Fitting a nanobody to a DUF952 domain-containing protein

Charged side chains, nonpolar side chains and exposed backbone lie close together at this site on a DUF952 domain-containing protein from the Terrabacteria group. A binder must cover the nonpolar parts while giving the polar ones partners that make up for the water they lose. All structures and effects on binding described here are computational judgments of a modelled interface, not measurements.

Target sequence: MKILHICAKDDWQQATARGEYLADSLENEGFIHCSRSEQVEKVANSFYVGLPGLVLLHIDADRLTAEVKWEAADGDEFPHIYGPINLDAVVEIEEFEPGEDGLFKYPS

Starting nanobody sequence: QVQLQESGGGLVQAGGSLRLSCAVSGIPSSSYVVYWYRQAPGKQRELVAIIFRNGLISYADSAKGRFTISRDNTKNTVYLQMDNLKPEDTAVYYCNAIHNSRDYWGQGTQVTVSS

Co-folded model of the target and the binder:
Amino acid sequence: MKILHICAKDDWQQATARGEYLADSLENEGFIHCSRSEQVEKVANSFYVGLPGLVLLHIDADRLTAEVKWEAADGDEFPHIYGPINLDAVVEIEEFEPGEDGLFKYPS
Amino acid sequence: QVQLQESGGGLVQAGGSLRLSCAVSGIPSSSYVVYWYRQAPGKQRELVAIIFRNGLISYADSAKGRFTISRDNTKNTVYLQMDNLKPEDTAVYYCNAIHNSRDYWGQGTQVTVSS
Repeated sequence: MKILHICAKDDWQQATARGEYLADSLENEGFIHCSRSEQVEKVANSFYVGLPGLVLLHIDADRLTAEVKWEAADGDEFPHIYGPINLDAVVEIEEFEPGEDGLFKYPS
Repeated sequence: QVQLQESGGGLVQAGGSLRLSCAVSGIPSSSYVVYWYRQAPGKQRELVAIIFRNGLISYADSAKGRFTISRDNTKNTVYLQMDNLKPEDTAVYYCNAIHNSRDYWGQGTQVTVSS
């Protein structure tokens, strides 16, 4: 099962240096925010409008050492990772940039 | 059966270069992500470099600027070019391929950098 995480390219580079991926939300909220592919465009345009230098991490949830919980938000369910992401759970990455209008597109 | 074979290790003087190869068989070219790791005696295994299926690349800090990962799809082989080698690069180097959520490991190739 694949889930997606939006992060800054620089944060991914720090994760490769450290040996695991940590998001600020892990400290502040207790989990890392993730999405299904069909949820990503709305999340990006709700929270990341106009921000360049992002990547999408493609995560194989079955390879995660941390627990994944599917939790209700905004009339939908979203995957949350309750712990660091082990790097060998990240099986693809892609650059994720806004258009000229600052909005993201992610066809599913 | 999926097999990974590392080669290209050896003894080299500091400042020298080596090119490691990870020959992959039993899975289609470009259908897997490859991690290079290294492990020195008495130390934990550490990441060196990643090449993803779409060709994007990530490096550990220890590798940036000195090492280059690449893939030749016609030979189903992933390379790690190591330049300006230092004694602290001495380790057994392993390639790890992930395909359909399964890990495949090579046996490792020894790199020894003398001063």

Residues are numbered sequentially along each chain, without an antibody numbering scheme. On the target, Trp12, Thr16, Arg63, Leu87 and Asp88 lie in helices, Lys2, Asp60 and Val91 through Ile93 in strands, and Val90 in a loop. Every replacement is made in the binder. Each design is built on and compared with the baseline, the best design up to that point, which is initially the starting nanobody.

Design 1. Carrying S101K, the complex appears less stable than the baseline in the prediction. Ser101, in CDR3, hydrogen bonds to target Asp60. Lysine might seem a natural partner for that carboxylate, but the variant cannot be placed reliably on the target, so there are no new contacts to interpret. Ser101 stays.

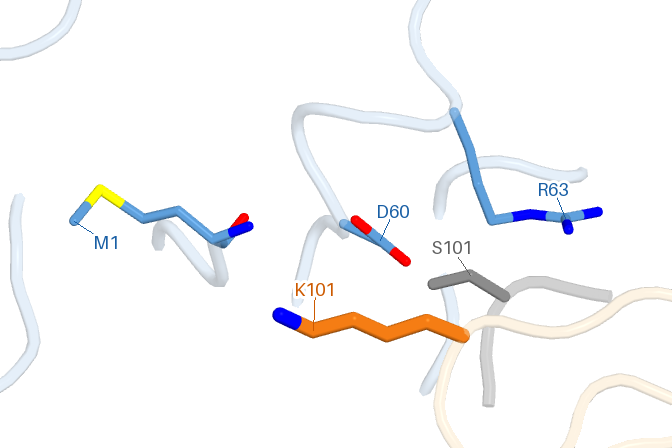
S101K near target Met1, Asp60 and Arg63, with the old side chain in gray, the new one in orange and target residues in blue. Only one of the repeated predictions is pictured each time, with dashes for its possible hydrogen bonds; the discussion ignores those that don't recur across predictions.

Design 2. S58T is predicted to improve binding. Ser58, in CDR2, hydrogen bonds to target Trp12, whereas threonine, with its extra methyl group, rests against Thr16. The wider interface shifts too: binder Tyr35 meets Arg63, and binder Tyr37 gains hydrogen bonds to Arg63 and Asp88. Binder Arg53 stops packing against Glu92, and binder Asp61 leaves Ala17. The benefit may come from this resettling as much as from the methyl itself. This design becomes the baseline.

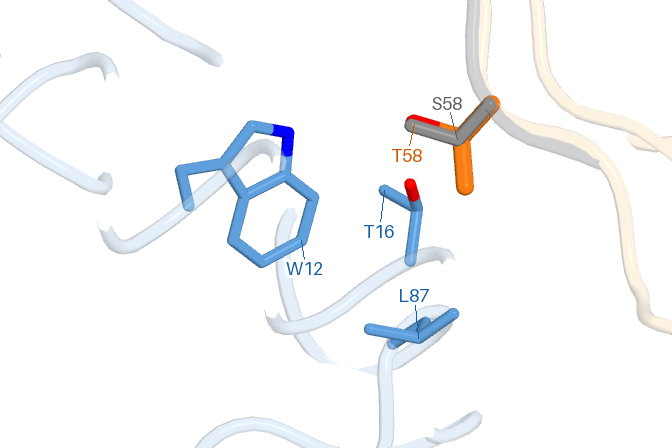
S58T near target Trp12, Thr16 and Leu87, with the old binder laid onto the new pose.

Design 3. As a variant of the baseline, Y59F is predicted to be a much weaker binder. CDR2 position 59 only grazes target Thr16, with or without the tyrosine hydroxyl, so the contacts do not explain the loss. The hydroxyl might support the nanobody's own structure. Tyr59 is retained.

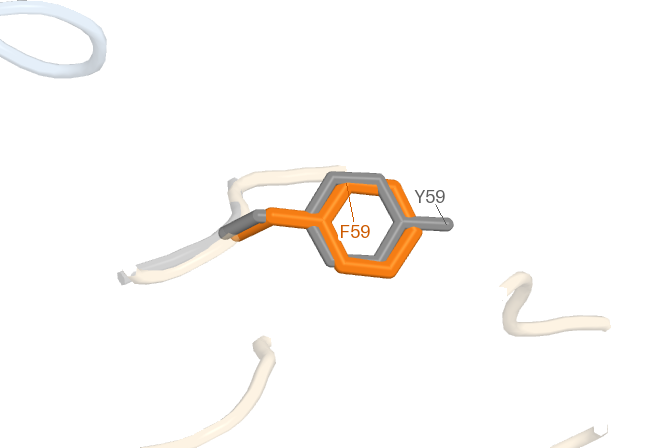
Y59F, with no target residue close enough to be drawn.

Design 4. Following Y35L and N54S, the binder is expected to bind far more weakly. In the baseline, CDR1 Tyr35 lies against target Arg63 and Asp88 and hydrogen bonds to the backbone of Val90, while CDR2 Asn54 hydrogen bonds to the backbone of Ile93. One replacement removes a ring and the other shortens a polar side chain. No dependable binding pose emerges, and the loss cannot be assigned to either alone. Both are discarded.

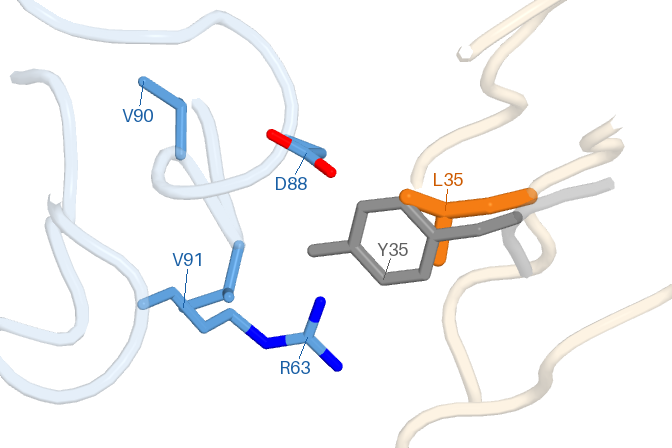
Y35L near target Arg63, Asp88, Val90 and Val91.

Design 5. The binder with Y35F and L56I should, by prediction, bind more avidly than the baseline. Phe35 gives up the hydrogen bond to the target's Val90 backbone, but keeps the ring against Arg63 and Asp88 and also touches Val91. In CDR2, Ile56 covers target Ile93 as leucine does. The hydroxyl at 35 thus seems dispensable, although either replacement could supply the gain. Both enter the baseline.

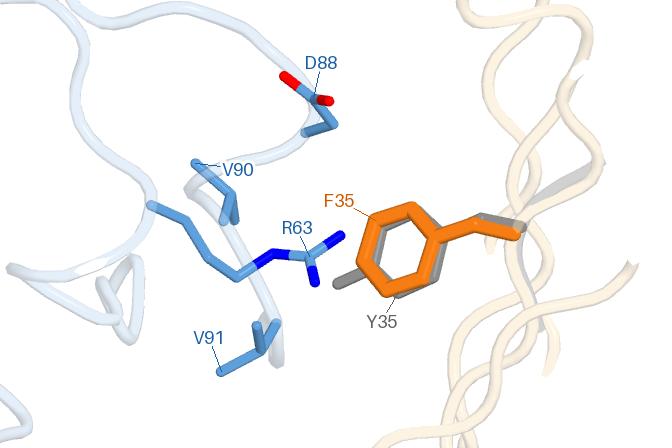
Y35F near target Arg63, Asp88, Val90 and Val91.

Design 6. Carrying D103E, the modelled complex appears about as stable as the baseline. Aspartate and glutamate at this CDR3 position both form a salt bridge with target Arg63. The long, flexible arginine can presumably accommodate a carboxylate set one methylene farther out. With no clear gain, Asp103 stays.

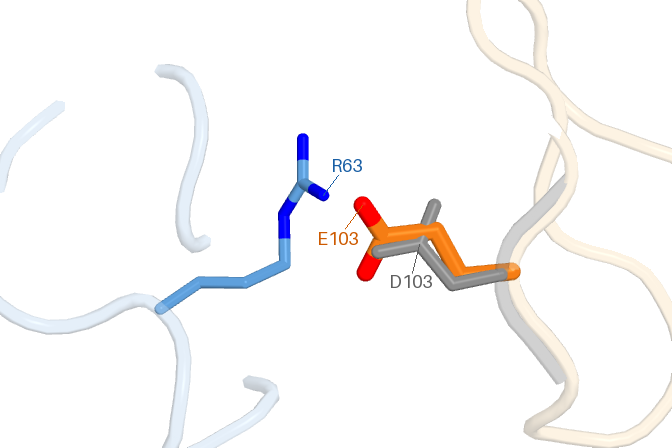
D103E beside target Arg63.

Design 7. I98L is expected to impair binding. Both isomers touch target Val91 from CDR3, but with leucine, binder Val33 loses its own contact with Val91. Moving the branch point may disturb the fit around that valine even though size and hydrophobicity are preserved. The baseline is unchanged.

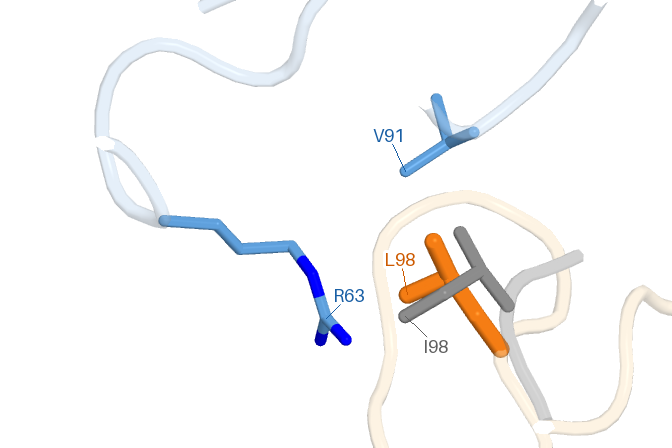
I98L near target Arg63 and Val91.

Design 8. As a variant of the baseline, I98Y is predicted to be a much stronger binder. Where isoleucine reaches only target Val91, tyrosine also lies against Lys2, Asp60 and Arg63 and hydrogen bonds to Asp60. It plausibly suits this mixed patch because its ring covers the hydrocarbon parts of several side chains while its hydroxyl serves the carboxylate. In the binder's framework, Leu47 gains contact with target Leu87, and Lys64 a hydrogen bond to Thr16. Binder Val33 loses Val91 here too, so that contact is evidently not essential, and binder Asn96 loses a hydrogen bond to Arg63. Tyr98 joins the baseline.

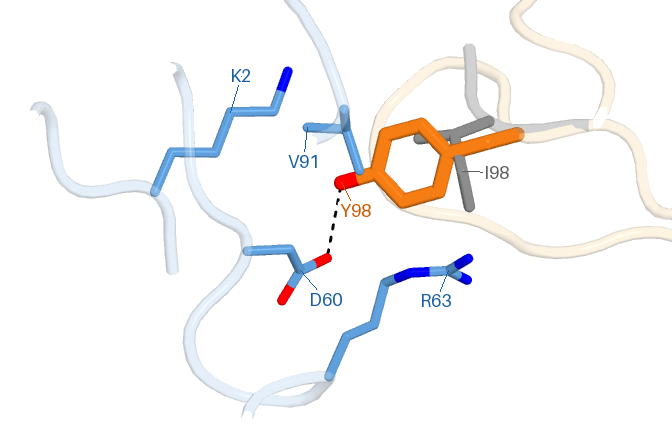
I98Y among target Lys2, Asp60, Arg63 and Val91.

Design 9. Following R53Y, the binder is expected to bind far more weakly. Arg53, in CDR2, forms a salt bridge with target Glu92. Tyrosine lies against the same glutamate and hydrogen bonds to it, but brings no positive charge. A neutral donor seems a poor substitute for the ion pair, and Arg53 is kept.

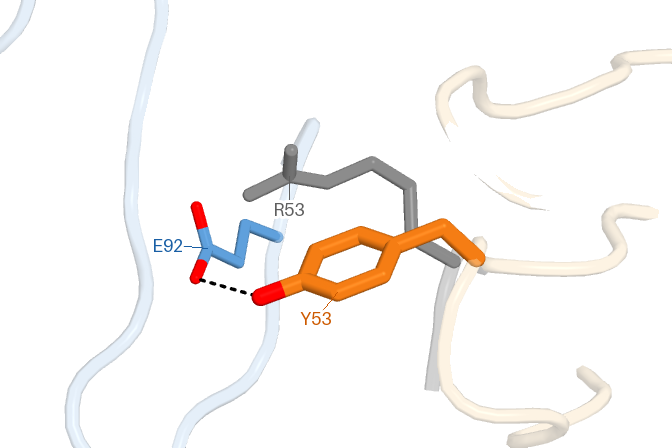
R53Y beside target Glu92.

Design 10. The binder with T58G should, by prediction, bind far less avidly than the baseline. Without a side chain, position 58 no longer rests on target Thr16 and makes no consistent contact. The hydrogen bond from binder Lys64 to Thr16 also disappears. Lost contact and a more flexible CDR2 backbone could both contribute. Thr58 remains.

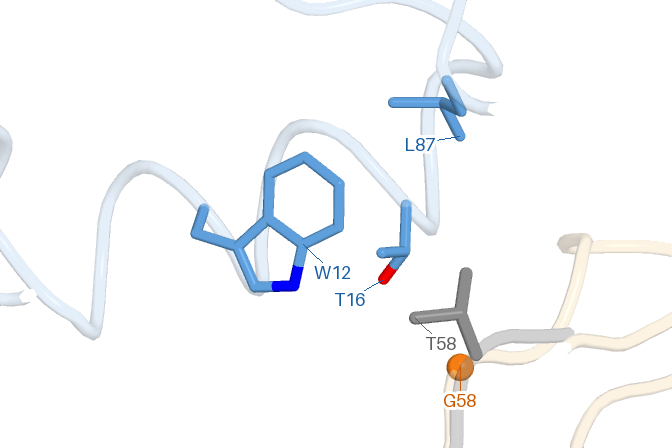
T58G near target Trp12, Thr16 and Leu87.

Design 11. Carrying F52R, the computed complex appears far less stable than the baseline. Phe52, in CDR2, covers the target stretch from Val90 to Ile93. Arginine still touches Val91, Glu92 and Ile93 and hydrogen bonds to the Val90 backbone, but it puts a charge on a largely nonpolar surface, which is probably costly. Binder Leu47 also parts from target Leu87, and binder Thr58 and Lys64 from Thr16. Phe52 is retained.

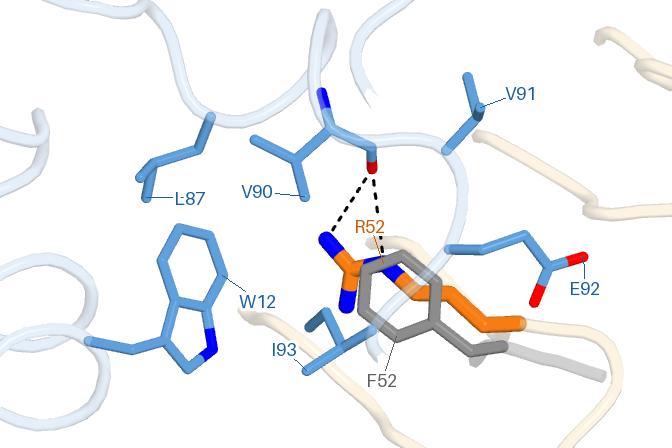
F52R near target Trp12, Leu87 and Val90 through Ile93.

Design 12. T58W is predicted to impair binding severely. Tryptophan keeps the contact with target Thr16, hydrogen bonds to its backbone and reaches Leu87. Binder Asn96 regains its hydrogen bond to Arg63, while binder Lys64 loses its bond to Thr16. The added contacts do not account for the outcome, though the bulky indole may keep neighboring parts of the interface from seating well. The replacement is dropped.

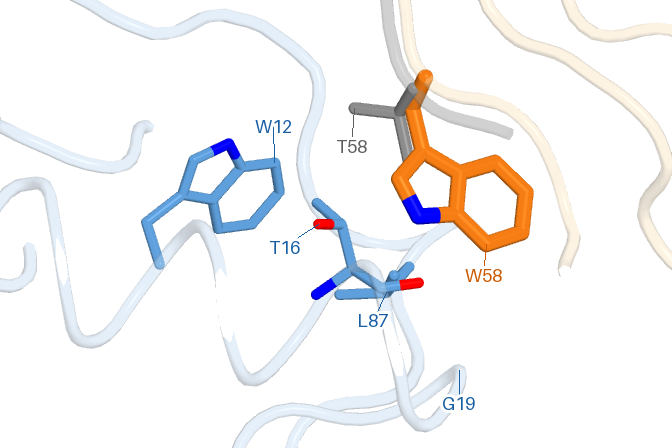
T58W near target Trp12, Thr16, Gly19 and Leu87.

Design 13. As a variant of the baseline, T58N is predicted to be a weaker binder. Asparagine touches target Trp12 and Thr16 and hydrogen bonds to Trp12, as the original serine does. However, binder Leu47 loses Leu87 and binder Lys64 loses its hydrogen bond to Thr16. Taken with serine, glycine and tryptophan, this suggests that threonine's compact, branched shape matters more here than a direct hydrogen bond. Thr58 stays.

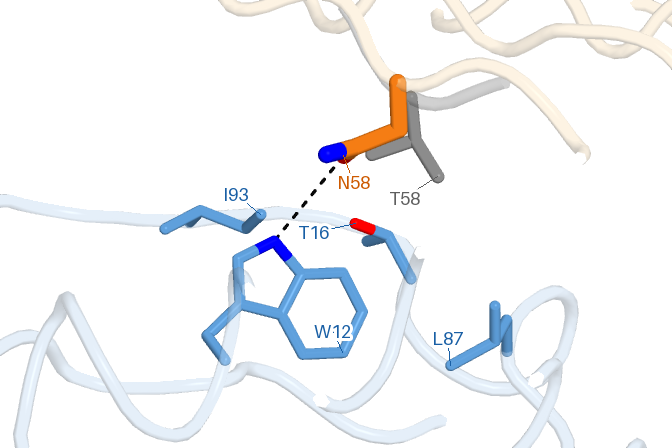
T58N near target Trp12, Thr16, Leu87 and Ile93.

Design 14. Following F35I and N54L, the binder is expected to bind far more weakly. These replacements remove the ring lying against target Arg63 and Asp88 and the amide bonded to the Ile93 backbone. As in design 4, the binding pose becomes uncertain. Both designs alter the same two positions, so they cannot tell us whether the ring, the amide or both are needed. Neither replacement is kept.

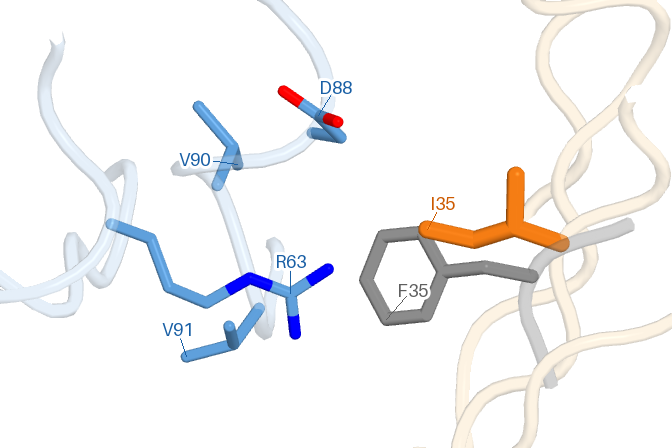
F35I near target Arg63, Asp88, Val90 and Val91.

Design 15. The binder with D103L should, by prediction, bind far less avidly than the baseline. Leucine is roughly aspartate's shape but cannot form its salt bridge with target Arg63, and the variant finds no well-defined position on the target. Since glutamate is tolerated in design 6, the negative charge is probably what counts. Asp103 remains.

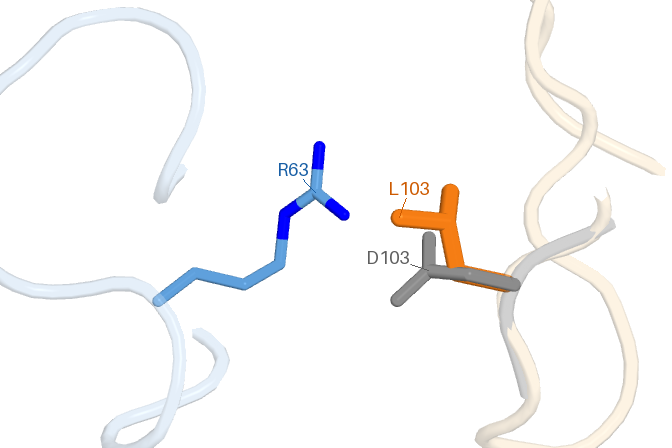
D103L beside target Arg63, with the variant laid onto the earlier design's pose.

Design 16. Carrying I50V, the modelled complex appears about as stable as the baseline. Ile50, in CDR2, only brushes target Leu87, and the shorter valine makes no lasting contact, while binder Phe35 picks up a contact with Val91. The missing carbon seems to contribute little to the interface. The baseline keeps Ile50.

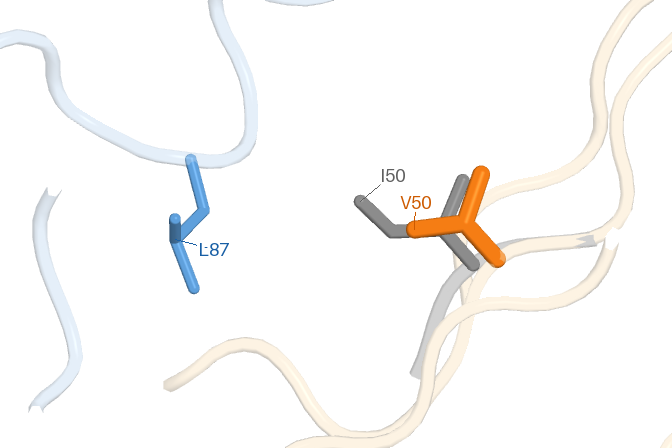
I50V near target Leu87.

Design 17. S101K, now made in the current baseline, is expected to impair binding. Here Ser101 has only a glancing contact with target Lys2. Lysine finds no regular partner, and binder Lys64 gains some packing against Thr16. These contacts leave the loss unexplained, although a positive charge near Lys2 and Arg63 could be unfavorable, which would also fit design 1. Ser101 is kept.

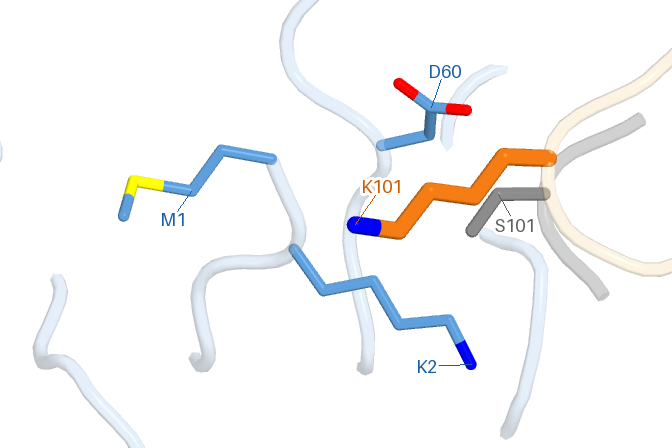
S101K near target Met1, Lys2 and Asp60.

The best design overall is design 8, which carries Y35F, L56I, S58T and I98Y. It has a confidently modelled interface and is predicted to bind far better than the starting nanobody.

Final nanobody sequence: QVQLQESGGGLVQAGGSLRLSCAVSGIPSSSYVVFWYRQAPGKQRELVAIIFRNGIITYADSAKGRFTISRDNTKNTVYLQMDNLKPEDTAVYYCNAYHNSRDYWGQGTQVTVSS

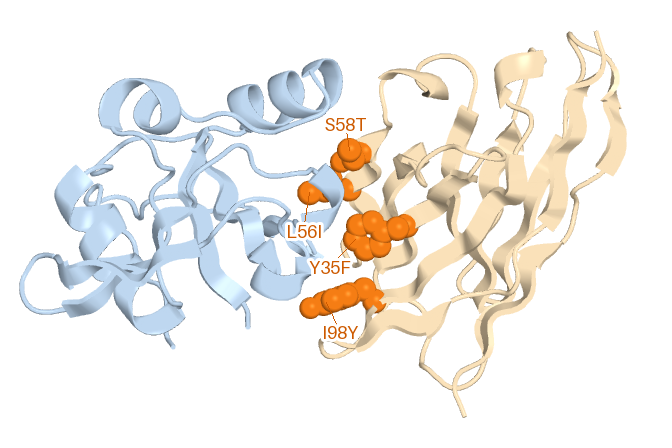
The whole final complex, with the target in pale blue, the binder in pale orange and the side chains that differ from the start as orange spheres.

For this target, the predictions favor aromatic rings over its nonpolar surfaces and opposite charges at Arg63 and Glu92. Binder Phe52 covers target Val90 through Ile93, with Ile56 also against Ile93. Binder Tyr98 spans Lys2, Asp60, Arg63 and Val91 and hydrogen bonds to Asp60, faring much better than an aliphatic side chain. Target Arg63 is best met by a carboxylate at binder position 103, either aspartate or glutamate, and Glu92 by binder Arg53.

Around these, the favored binder has a ring at 35 against target Arg63 and Asp88, and Asn54 bonded to the Ile93 backbone, though neither is tested alone. Target Thr16 prefers a compact threonine at binder position 58. The framework contributes as well, with Tyr37 bonding to target Arg63 and Asp88, Leu47 touching Leu87 and Asp88, and Lys64 bonding to Thr16.

The predictions argue against neutralizing binder position 53 or 103, placing arginine at 52 or lysine at 101, shrinking or enlarging Thr58, removing the Tyr59 hydroxyl, and giving up the ring at 35 together with the amide at 54. An extra hydrogen bond is not enough reason to make a replacement when it costs a charge pair or the fit of neighboring residues.